Biochemist: The target is a DUF2934 domain-containing protein from Chromatiaceae.

Its sequence is: MTAETFTVTSPNAEERHSMIAVAAYFLAEQRGFLPGEAERDWELAEHQIECMLERLRQAGKPTEGLSATDIRNALRLLSD

The starting nanobody, numbered sequentially rather than by an antibody scheme, is: EVQLVESGGGLVQPGGSLRLSCAASGRTSDLLTMAWFRQAPGQEREFVAGINLVLGRTLYADSVRGRFTNSRDNSKNTLYLQMNSLRAEDTAVYYCAATDKLIFRPSVKESYMQYWGQGTLVTVSS

Backbone model:
């Protein structure tokens, strides 16, 4: 009996960083790339990307091949 | 929608260099990845090099790593492939491709690509 029968695949740290960076870029784009907000954009992007990844995991959906639309939609689901 | 036009192909001797260009036009704002593929006669089209358009991060097939370099001109939506130390095995039609998807690995499936150029022939021959 093997100890490892199935593994849920999730993005590694480099892949997560890339998704967050794209999301942060979209947030900066919305503000016309005004300086001084990069840290805030990153924190918000990180939160929204993690929420998106959690929804995909719960739905059993892959995170491979995420599009610009997927990421923009994750950002549009911000509350407040 | 998006149009890709390759240029720069030609005949070159082994050990030589060549630079390919791919100009993207149309609705390019949602593109996240541009890439080069190549197809030799009788072979499947294979990934050569890719670039993330937001981060500038590049990916290369093992067969070209260290010899080929992707770069881009953000102001002109143009992707370049600098090919150095060319070998006979590099002879192929080179295609520019683009997608709105993030690509993390050199083993990129061509089915992820949404737009394709017409191709430019590179011949490496004595």
């Amino acid at each position: 009996m093997t100890a490892e029968t199935f593994t849920v695949t999730s993005p590694n740290a480099e892949e997560r960083h890339s998704m967050i960076a794209v999301a942060a870029y979209f947030l900066a784009e919305q503000r016309g790339f005004l300086p001084g907000e990069a840290e805030r954009d990153w924190e918000l992007a990180e939160h929204q990307i993690e929420c998106m990844l959690e929804r995909l995991r719960q739905a059993g959906k892959p995170t491979e091949g995420l599009s610009a639309t997927d990421i923009r939609n994750a950002l549009r689901l911000l509350s407040d | 929608e998006v149009q890709l036009v390759e240029s720069g192909g030609g005949l070159v001797q082994p050990g030589g260099s060549l630079r390919l260009s791919c100009a993207a036009s149309g609705r390019t704002s949602d593109l996240l990845t541009m890439a080069w593929f190549r197809q030799a006669p009788g072979q499947e089209r294979e990934f050569v090099a890719g670039i993330n358009l937001v981060l500038g991060r590049t990916l290369y097939a093992d067969s070209v790593r260290g010899r080929f370099t992707n770069s881009r001109d953000n102001s002109k939506n143009t992707l370049y492939l600098q090919m150095n130390s060319l070998r006979a095995e590099d002879t192929a039609v080179y295609y520019c491709a683009a997608t709105d998807k993030l690509i993390f690995r050199p083993s990129v499936k061509e089915s992820y690509m949404q737009y394709w150029g017409q191709g430019t022939l590179v011949t490496v021959s004595s």

Structural biologist: All structures and binding effects here are model predictions, not experimental findings.

Biochemist: How does the binder variant with Arg57Ile and Leu102Pro rank against the starting design?

Structural biologist: Far below it in predicted binding, with no reliable pose. In CDR2, Arg57 makes a salt bridge to target Glu14 and a hydrogen bond to Ser18, which isoleucine cannot do. In CDR3, Leu102 rests on target Met19 and bonds backbone to backbone with Leu66, and proline lacks the amide hydrogen. Either loss could matter.

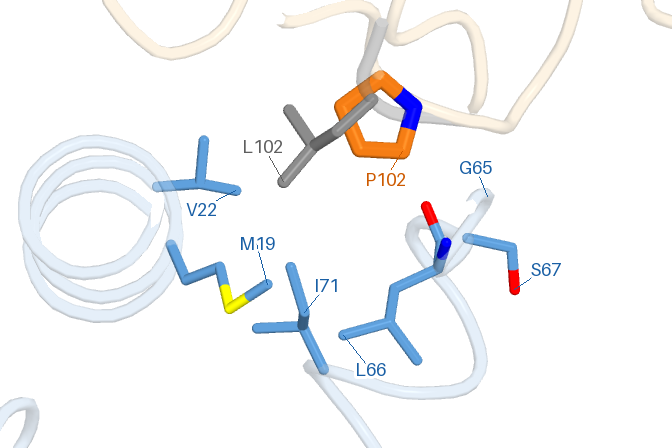
Leu102Pro laid onto the earlier pose near target Met19 and Leu66, with the old side chain gray, the new one orange and target residues blue. Dashes in these pictures mark polar contacts in a single prediction; the text goes by what most predictions agree on, which may be fewer bonds.

Biochemist: Are Ile103Val and Lys109Trp predicted to strengthen or weaken binding?

Structural biologist: To strengthen it, making this the best design so far. Neither CDR3 position has a steady contact beforehand, and afterwards only Val103 grazes target Glu64. The benefit may be indirect: binder Leu102 reaches target Val22, Arg105 gains a salt bridge to target Glu64, and Tyr112 meets target Gly65 while losing its hydrogen bond to Glu64.

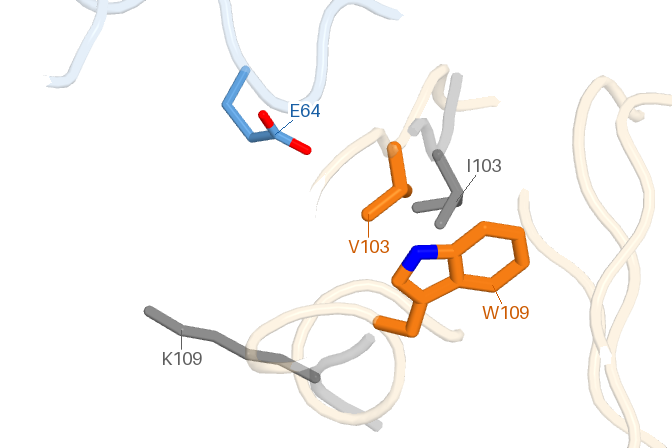
Ile103Val and Lys109Trp, with target Glu64.

Biochemist: Is adding Val54Met and Phe104Met an upgrade or a downgrade?

Structural biologist: A predicted downgrade. In CDR2, Val54 lies against target Ala21, Val22 and Tyr25, whereas methionine shifts to Tyr25 and Phe26. Met104 keeps most of the phenylalanine's contacts but loses target Ser18. Despite some gains elsewhere, binder Asp30 and Leu32 lose contacts too, so the flexible methionines may seat the loops less well.

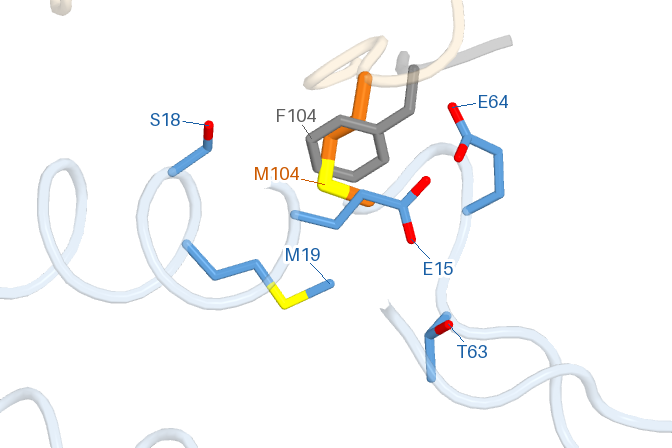
Phe104Met among target Glu15, Ser18, Met19 and Glu64.

Biochemist: Do Leu32Tyr and Tyr112Arg improve affinity?

Structural biologist: No, predicted affinity drops sharply, and the pose is uncertain. Leu32 in CDR1 sits against target Val22 and Ala68, where tyrosine may be too bulky. Arginine also removes the CDR3 ring that lies over target Glu64 and Gly65.

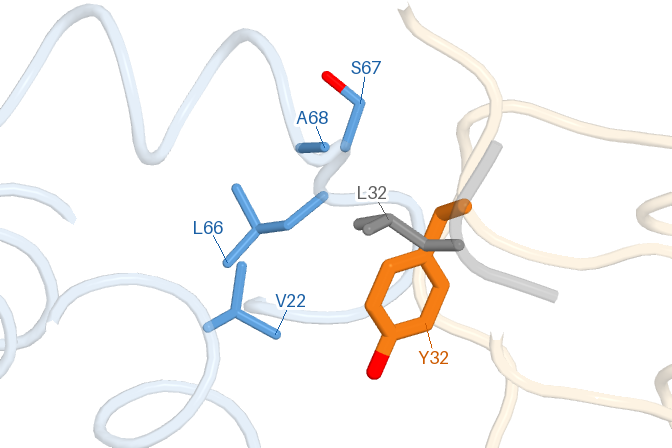
Leu32Tyr near target Val22 and Ala68.

Biochemist: Can Asp100His with Leu102Phe be regarded as beneficial?

Structural biologist: No, it is predicted to be very detrimental, with no dependable pose. Binder Asp100 bonds to the backbone of target Ala68, and Leu102 to that of Gly65 and Leu66 while touching Met19 and Val22. Larger rings might disrupt this close main-chain pairing.

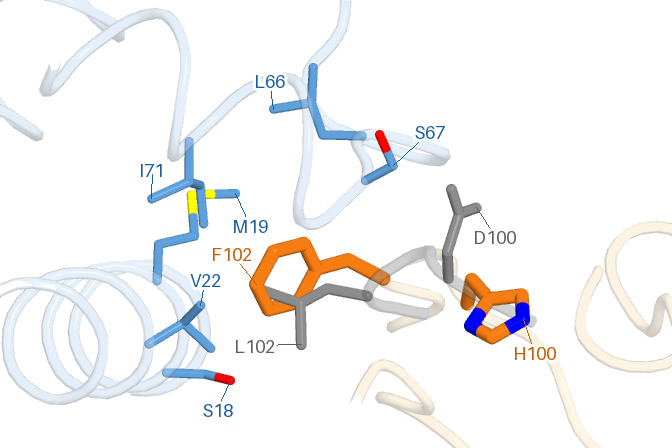
Leu102Phe and Asp100His near target Met19, Val22, Leu66 and Ser67.

Biochemist: What happens to affinity with Leu32Tyr and Tyr112Phe?

Structural biologist: Predicted affinity falls steeply, and no clear pose emerges. Phenylalanine preserves the ring that meets target Glu64 and Gly65, so suspicion falls on the recurring Tyr32, although it is never tested alone.

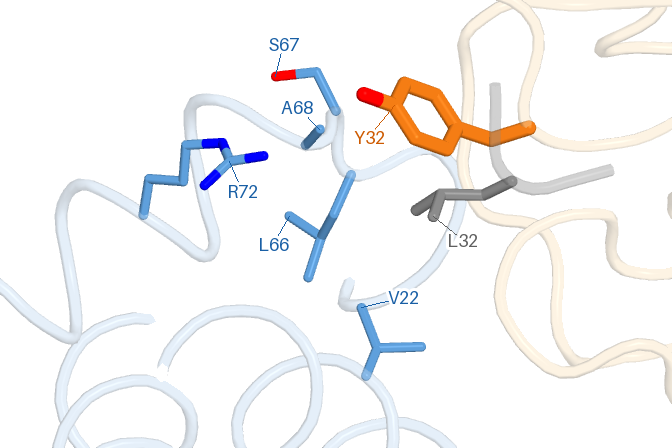
Leu32Tyr beside target Val22, Ala68 and Arg72.

Biochemist: Where do Asp30Gly and Val103Pro rank against the best design so far?

Structural biologist: Far below in predicted binding, without a trustworthy pose. Glycine removes the CDR1 side chain that touches target Ala68 and pairs with Arg72. Binder Val103 only brushes the target, but proline could distort the loop between Leu102 and Phe104.

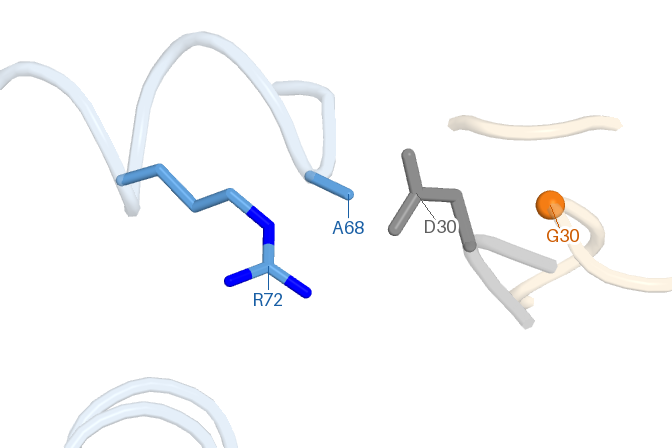
Asp30Gly, with target Ala68 and Arg72.

Biochemist: Should Val54Ile and Lys101Arg strengthen or weaken binding?

Structural biologist: They are predicted to strengthen it, and both carry forward. Ile54 keeps target Val22 and Tyr25, though not Ala21. In CDR3, Arg101 lies along target Gly65, Leu66 and Ser67 as lysine does, and adds a hydrogen bond to the Gly65 backbone. That bond plausibly helps, but the isoleucine may contribute too.

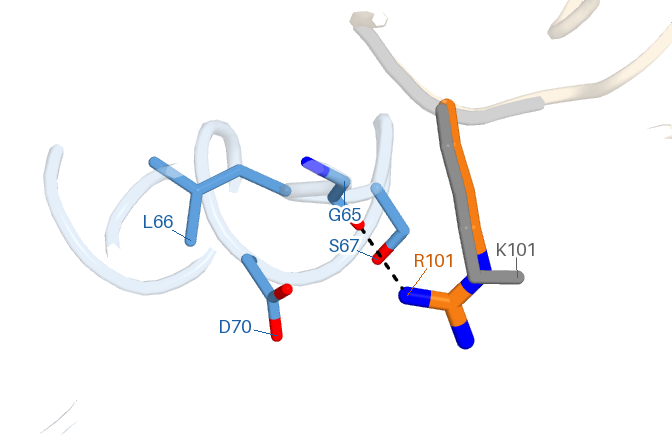
Lys101Arg along target Gly65, Leu66 and Ser67.

Biochemist: Are Arg101Met and Phe104Lys an upgrade or a downgrade?

Structural biologist: A large predicted downgrade, leaving the pose unresolved. Methionine cannot supply arginine's hydrogen bond to target Gly65. Lysine puts a charge where the ring meets target Glu15, Ser18, Met19 and Glu64, a spot that may need a nonpolar surface despite the nearby acids.

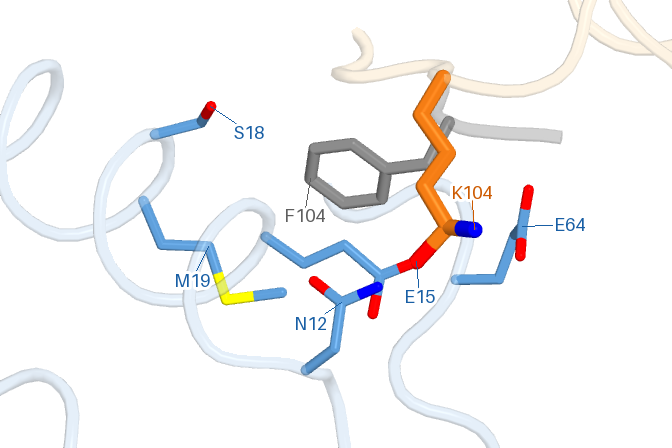
Phe104Lys among target Glu15, Ser18, Met19 and Glu64.

Biochemist: Does affinity improve with Ile54Arg and Arg101Ser?

Structural biologist: No, it is predicted to drop heavily, and the binder cannot be placed reliably. Arginine brings charge to the hydrophobic patch at target Val22 and Tyr25, while serine is probably too short to follow the target loop from Gly65 to Ser67.

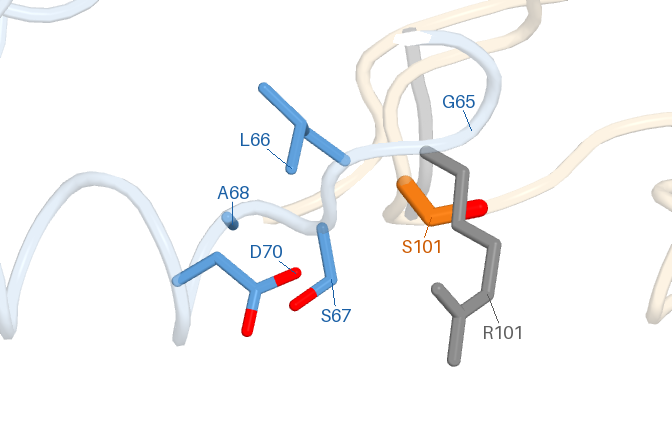
Arg101Ser laid onto the earlier pose beside target Gly65, Leu66 and Ser67.

Biochemist: Are Leu55Val and Val103Glu beneficial?

Structural biologist: No, the prediction is strongly detrimental. In CDR2, Leu55 touches target Ser18 and Ala21, and valine keeps only Ser18. Glu103 grazes target Gly65, while binder Phe104 and Val108 lose their hold on target Glu64. Repulsion between the glutamates could be responsible.

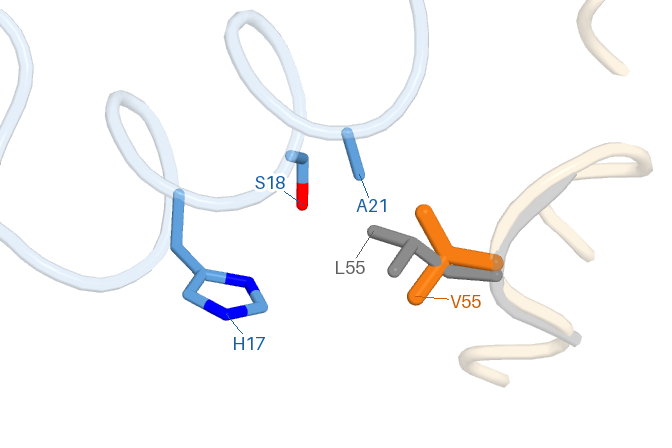
Leu55Val near target Ser18 and Ala21.

Biochemist: What do Arg101Leu and Phe104Tyr do to affinity?

Structural biologist: Predicted affinity falls a long way, with no convincing pose. Leucine gives up the side-chain hydrogen bond to target Gly65, and tyrosine's hydroxyl may fit poorly near target Met19. Their effects cannot be separated.

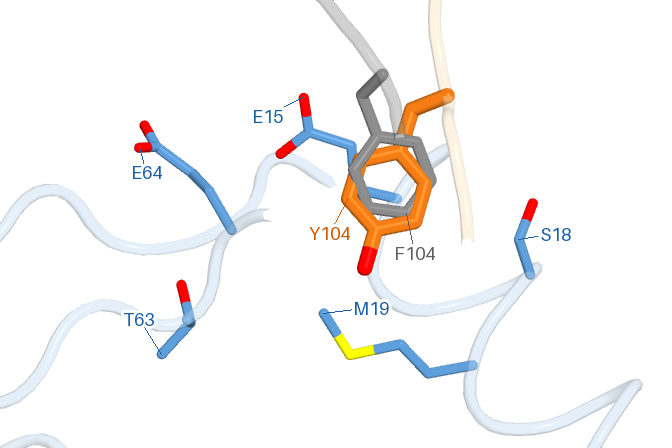
Phe104Tyr among target Glu15, Ser18, Met19 and Glu64.

Biochemist: How do Ile54Trp and Leu102Asn rank?

Structural biologist: Far below the best design so far in predicted binding, and the pose is indeterminate. Tryptophan may crowd target Val22 and Tyr25, while asparagine puts a polar group where leucine covers target Met19 and Val22.

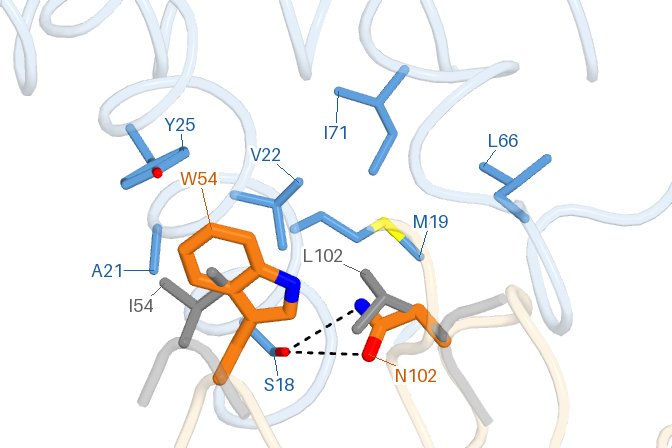
Leu102Asn and Ile54Trp near target Met19, Val22 and Tyr25.

Biochemist: Do Leu55Asp and Arg57Lys strengthen or weaken binding?

Structural biologist: They are predicted to strengthen it, and both join the best design so far. Asp55 trades leucine's contacts with target Ser18 and Ala21 for a hydrogen bond to Ser18. Lys57 keeps its own bond to that serine but loses the salt bridge to Glu14, and binder Arg105 settles against target Glu64. Polar partners seem to suit the serine's hydroxyl.

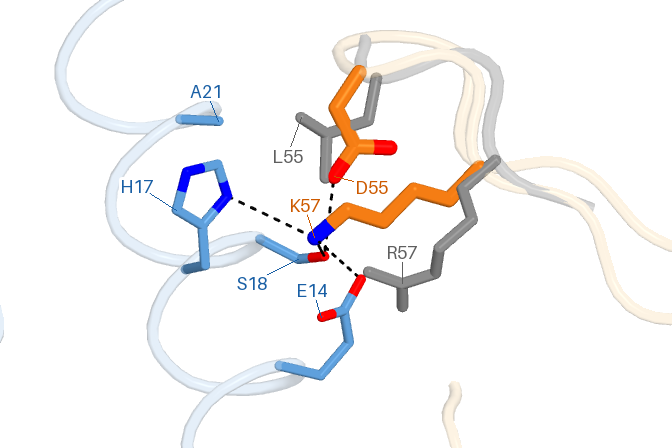
Arg57Lys and Leu55Asp, with target Glu14, Ser18 and Ala21.

Biochemist: Is Ile54Phe with Asp100Gly an upgrade or a downgrade?

Structural biologist: A large predicted downgrade. Phe54 still meets target Val22 and Tyr25, but Gly100 loses the backbone bond to target Ala68 and only skims that stretch. Binder Lys57 also loses its bond to target Ser18. Glycine may loosen CDR3, or the ring may displace CDR2.

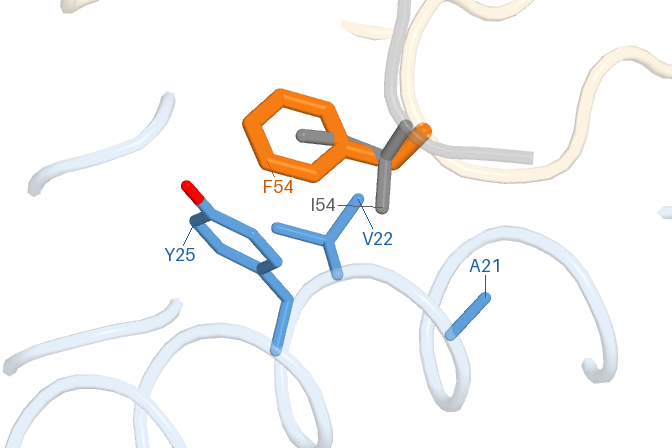
Ile54Phe against target Ala21, Val22 and Tyr25.

Biochemist: Do Thr33Ser and Lys57Arg improve affinity?

Structural biologist: No, predicted affinity is about steady, so neither is kept. Binder position 33 has no lasting target contact either way. Arg57 exchanges the hydrogen bond to target Ser18 for a salt bridge to Glu14, apparently an even trade.

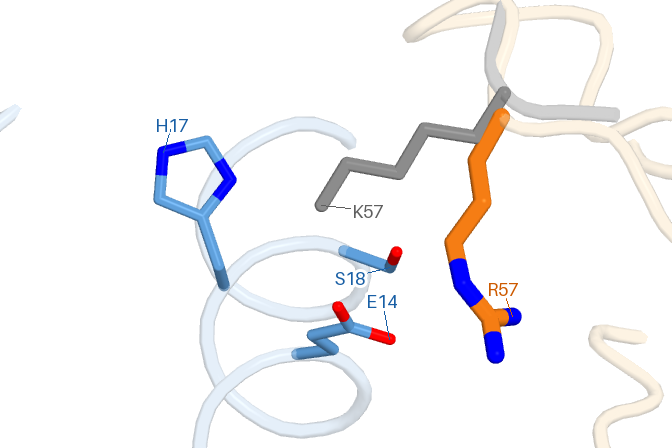
Lys57Arg near target Glu14 and Ser18.

Biochemist: Can Leu32Tyr with Phe104Trp be considered beneficial?

Structural biologist: No, it is predicted to be highly detrimental, with no credible pose. Both enlarge side chains that already touch the target, Leu32 at target Val22 and Ala68, and Phe104 around target Met19. Crowding at either site is plausible.

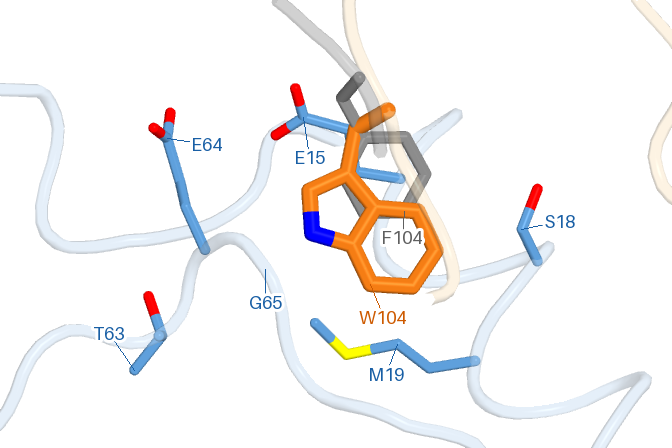
Phe104Trp among target Glu15, Ser18, Met19 and Glu64.

Biochemist: What happens to affinity with Lys57Arg and Tyr112Arg?

Structural biologist: Predicted affinity falls. Arg57 now only brushes target Glu14 and Ser18, and Arg112 makes faint contact with target Glu64 and Gly65, where tyrosine lies firmly. Binder Arg105 loses its salt bridge to target Glu64. Since Arg57 is tolerated alongside Thr33Ser, losing the tyrosine is the likelier cause.

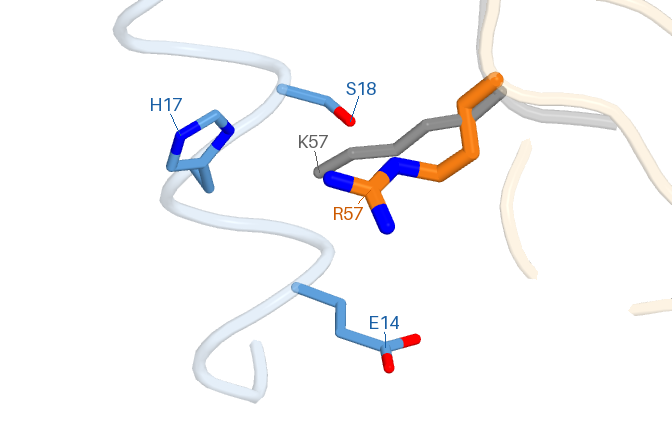
Lys57Arg beside target Glu14, His17 and Ser18.

Biochemist: How do Asp30Gly and Leu32Pro rank against the best design so far?

Structural biologist: Below it in predicted binding. Gly30 loses target Ala68 and the salt bridge to Arg72, leaving only glancing contacts, and Pro32 keeps target Ala68 but not Val22. Binder Asp100 gains a hydrogen bond to target Thr69, evidently too little to compensate.

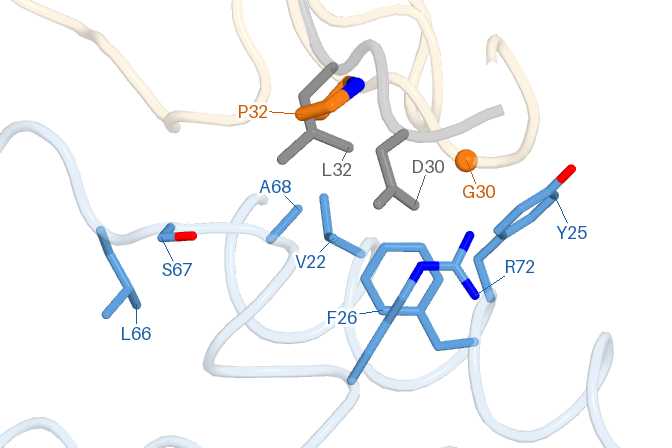
Leu32Pro and Asp30Gly near target Val22, Ala68 and Arg72.

Biochemist: Which design is best overall?

Structural biologist: The one carrying Val54Ile, Leu55Asp, Arg57Lys, Lys101Arg, Ile103Val and Lys109Trp. Its predicted binding is far better than the starting design's, with moderate confidence in the interface.

Its sequence is: EVQLVESGGGLVQPGGSLRLSCAASGRTSDLLTMAWFRQAPGQEREFVAGINLIDGKTLYADSVRGRFTNSRDNSKNTLYLQMNSLRAEDTAVYYCAATDRLVFRPSVWESYMQYWGQGTLVTVSS

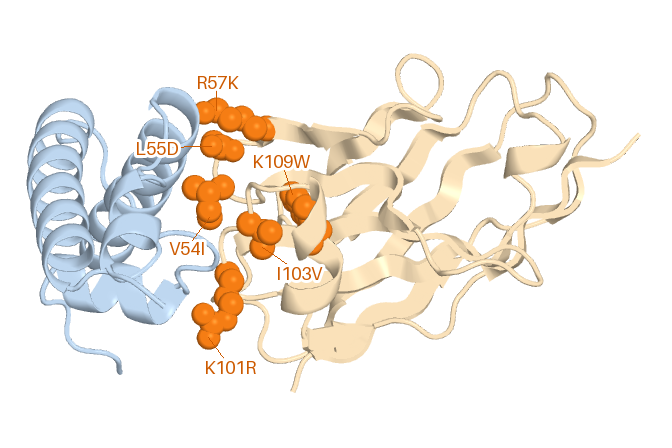
The whole final complex, with the target pale blue, the binder pale orange and side chains that differ from the start as orange spheres.

Biochemist: What does this target want from a binder?

Structural biologist: The predictions favor a CDR3 that follows the target from Glu64 to Ala68. Binder Asp100 and Leu102 pair with its backbone, Arg101 bonds to target Gly65, and Arg105, Val108 and Tyr112 gather around target Glu64.

They also favor nonpolar side chains of the right size on the target helix: binder Leu32, Ile54 and Leu102 around target Val22, and Phe104 against target Met19. Polar partners complete the interface, with binder Asp30 facing target Arg72, and Asp55 and a basic residue at 57 near target Ser18.

Because the replacements come in pairs, individual blame is uncertain. Still, the predictions argue against larger rings at binder positions 32, 54, 102 and 104, glycine at 30 or 100, proline at 32, 102 or 103, an acid at 103, and giving up the long basic side chain at 101 or the tyrosine at 112.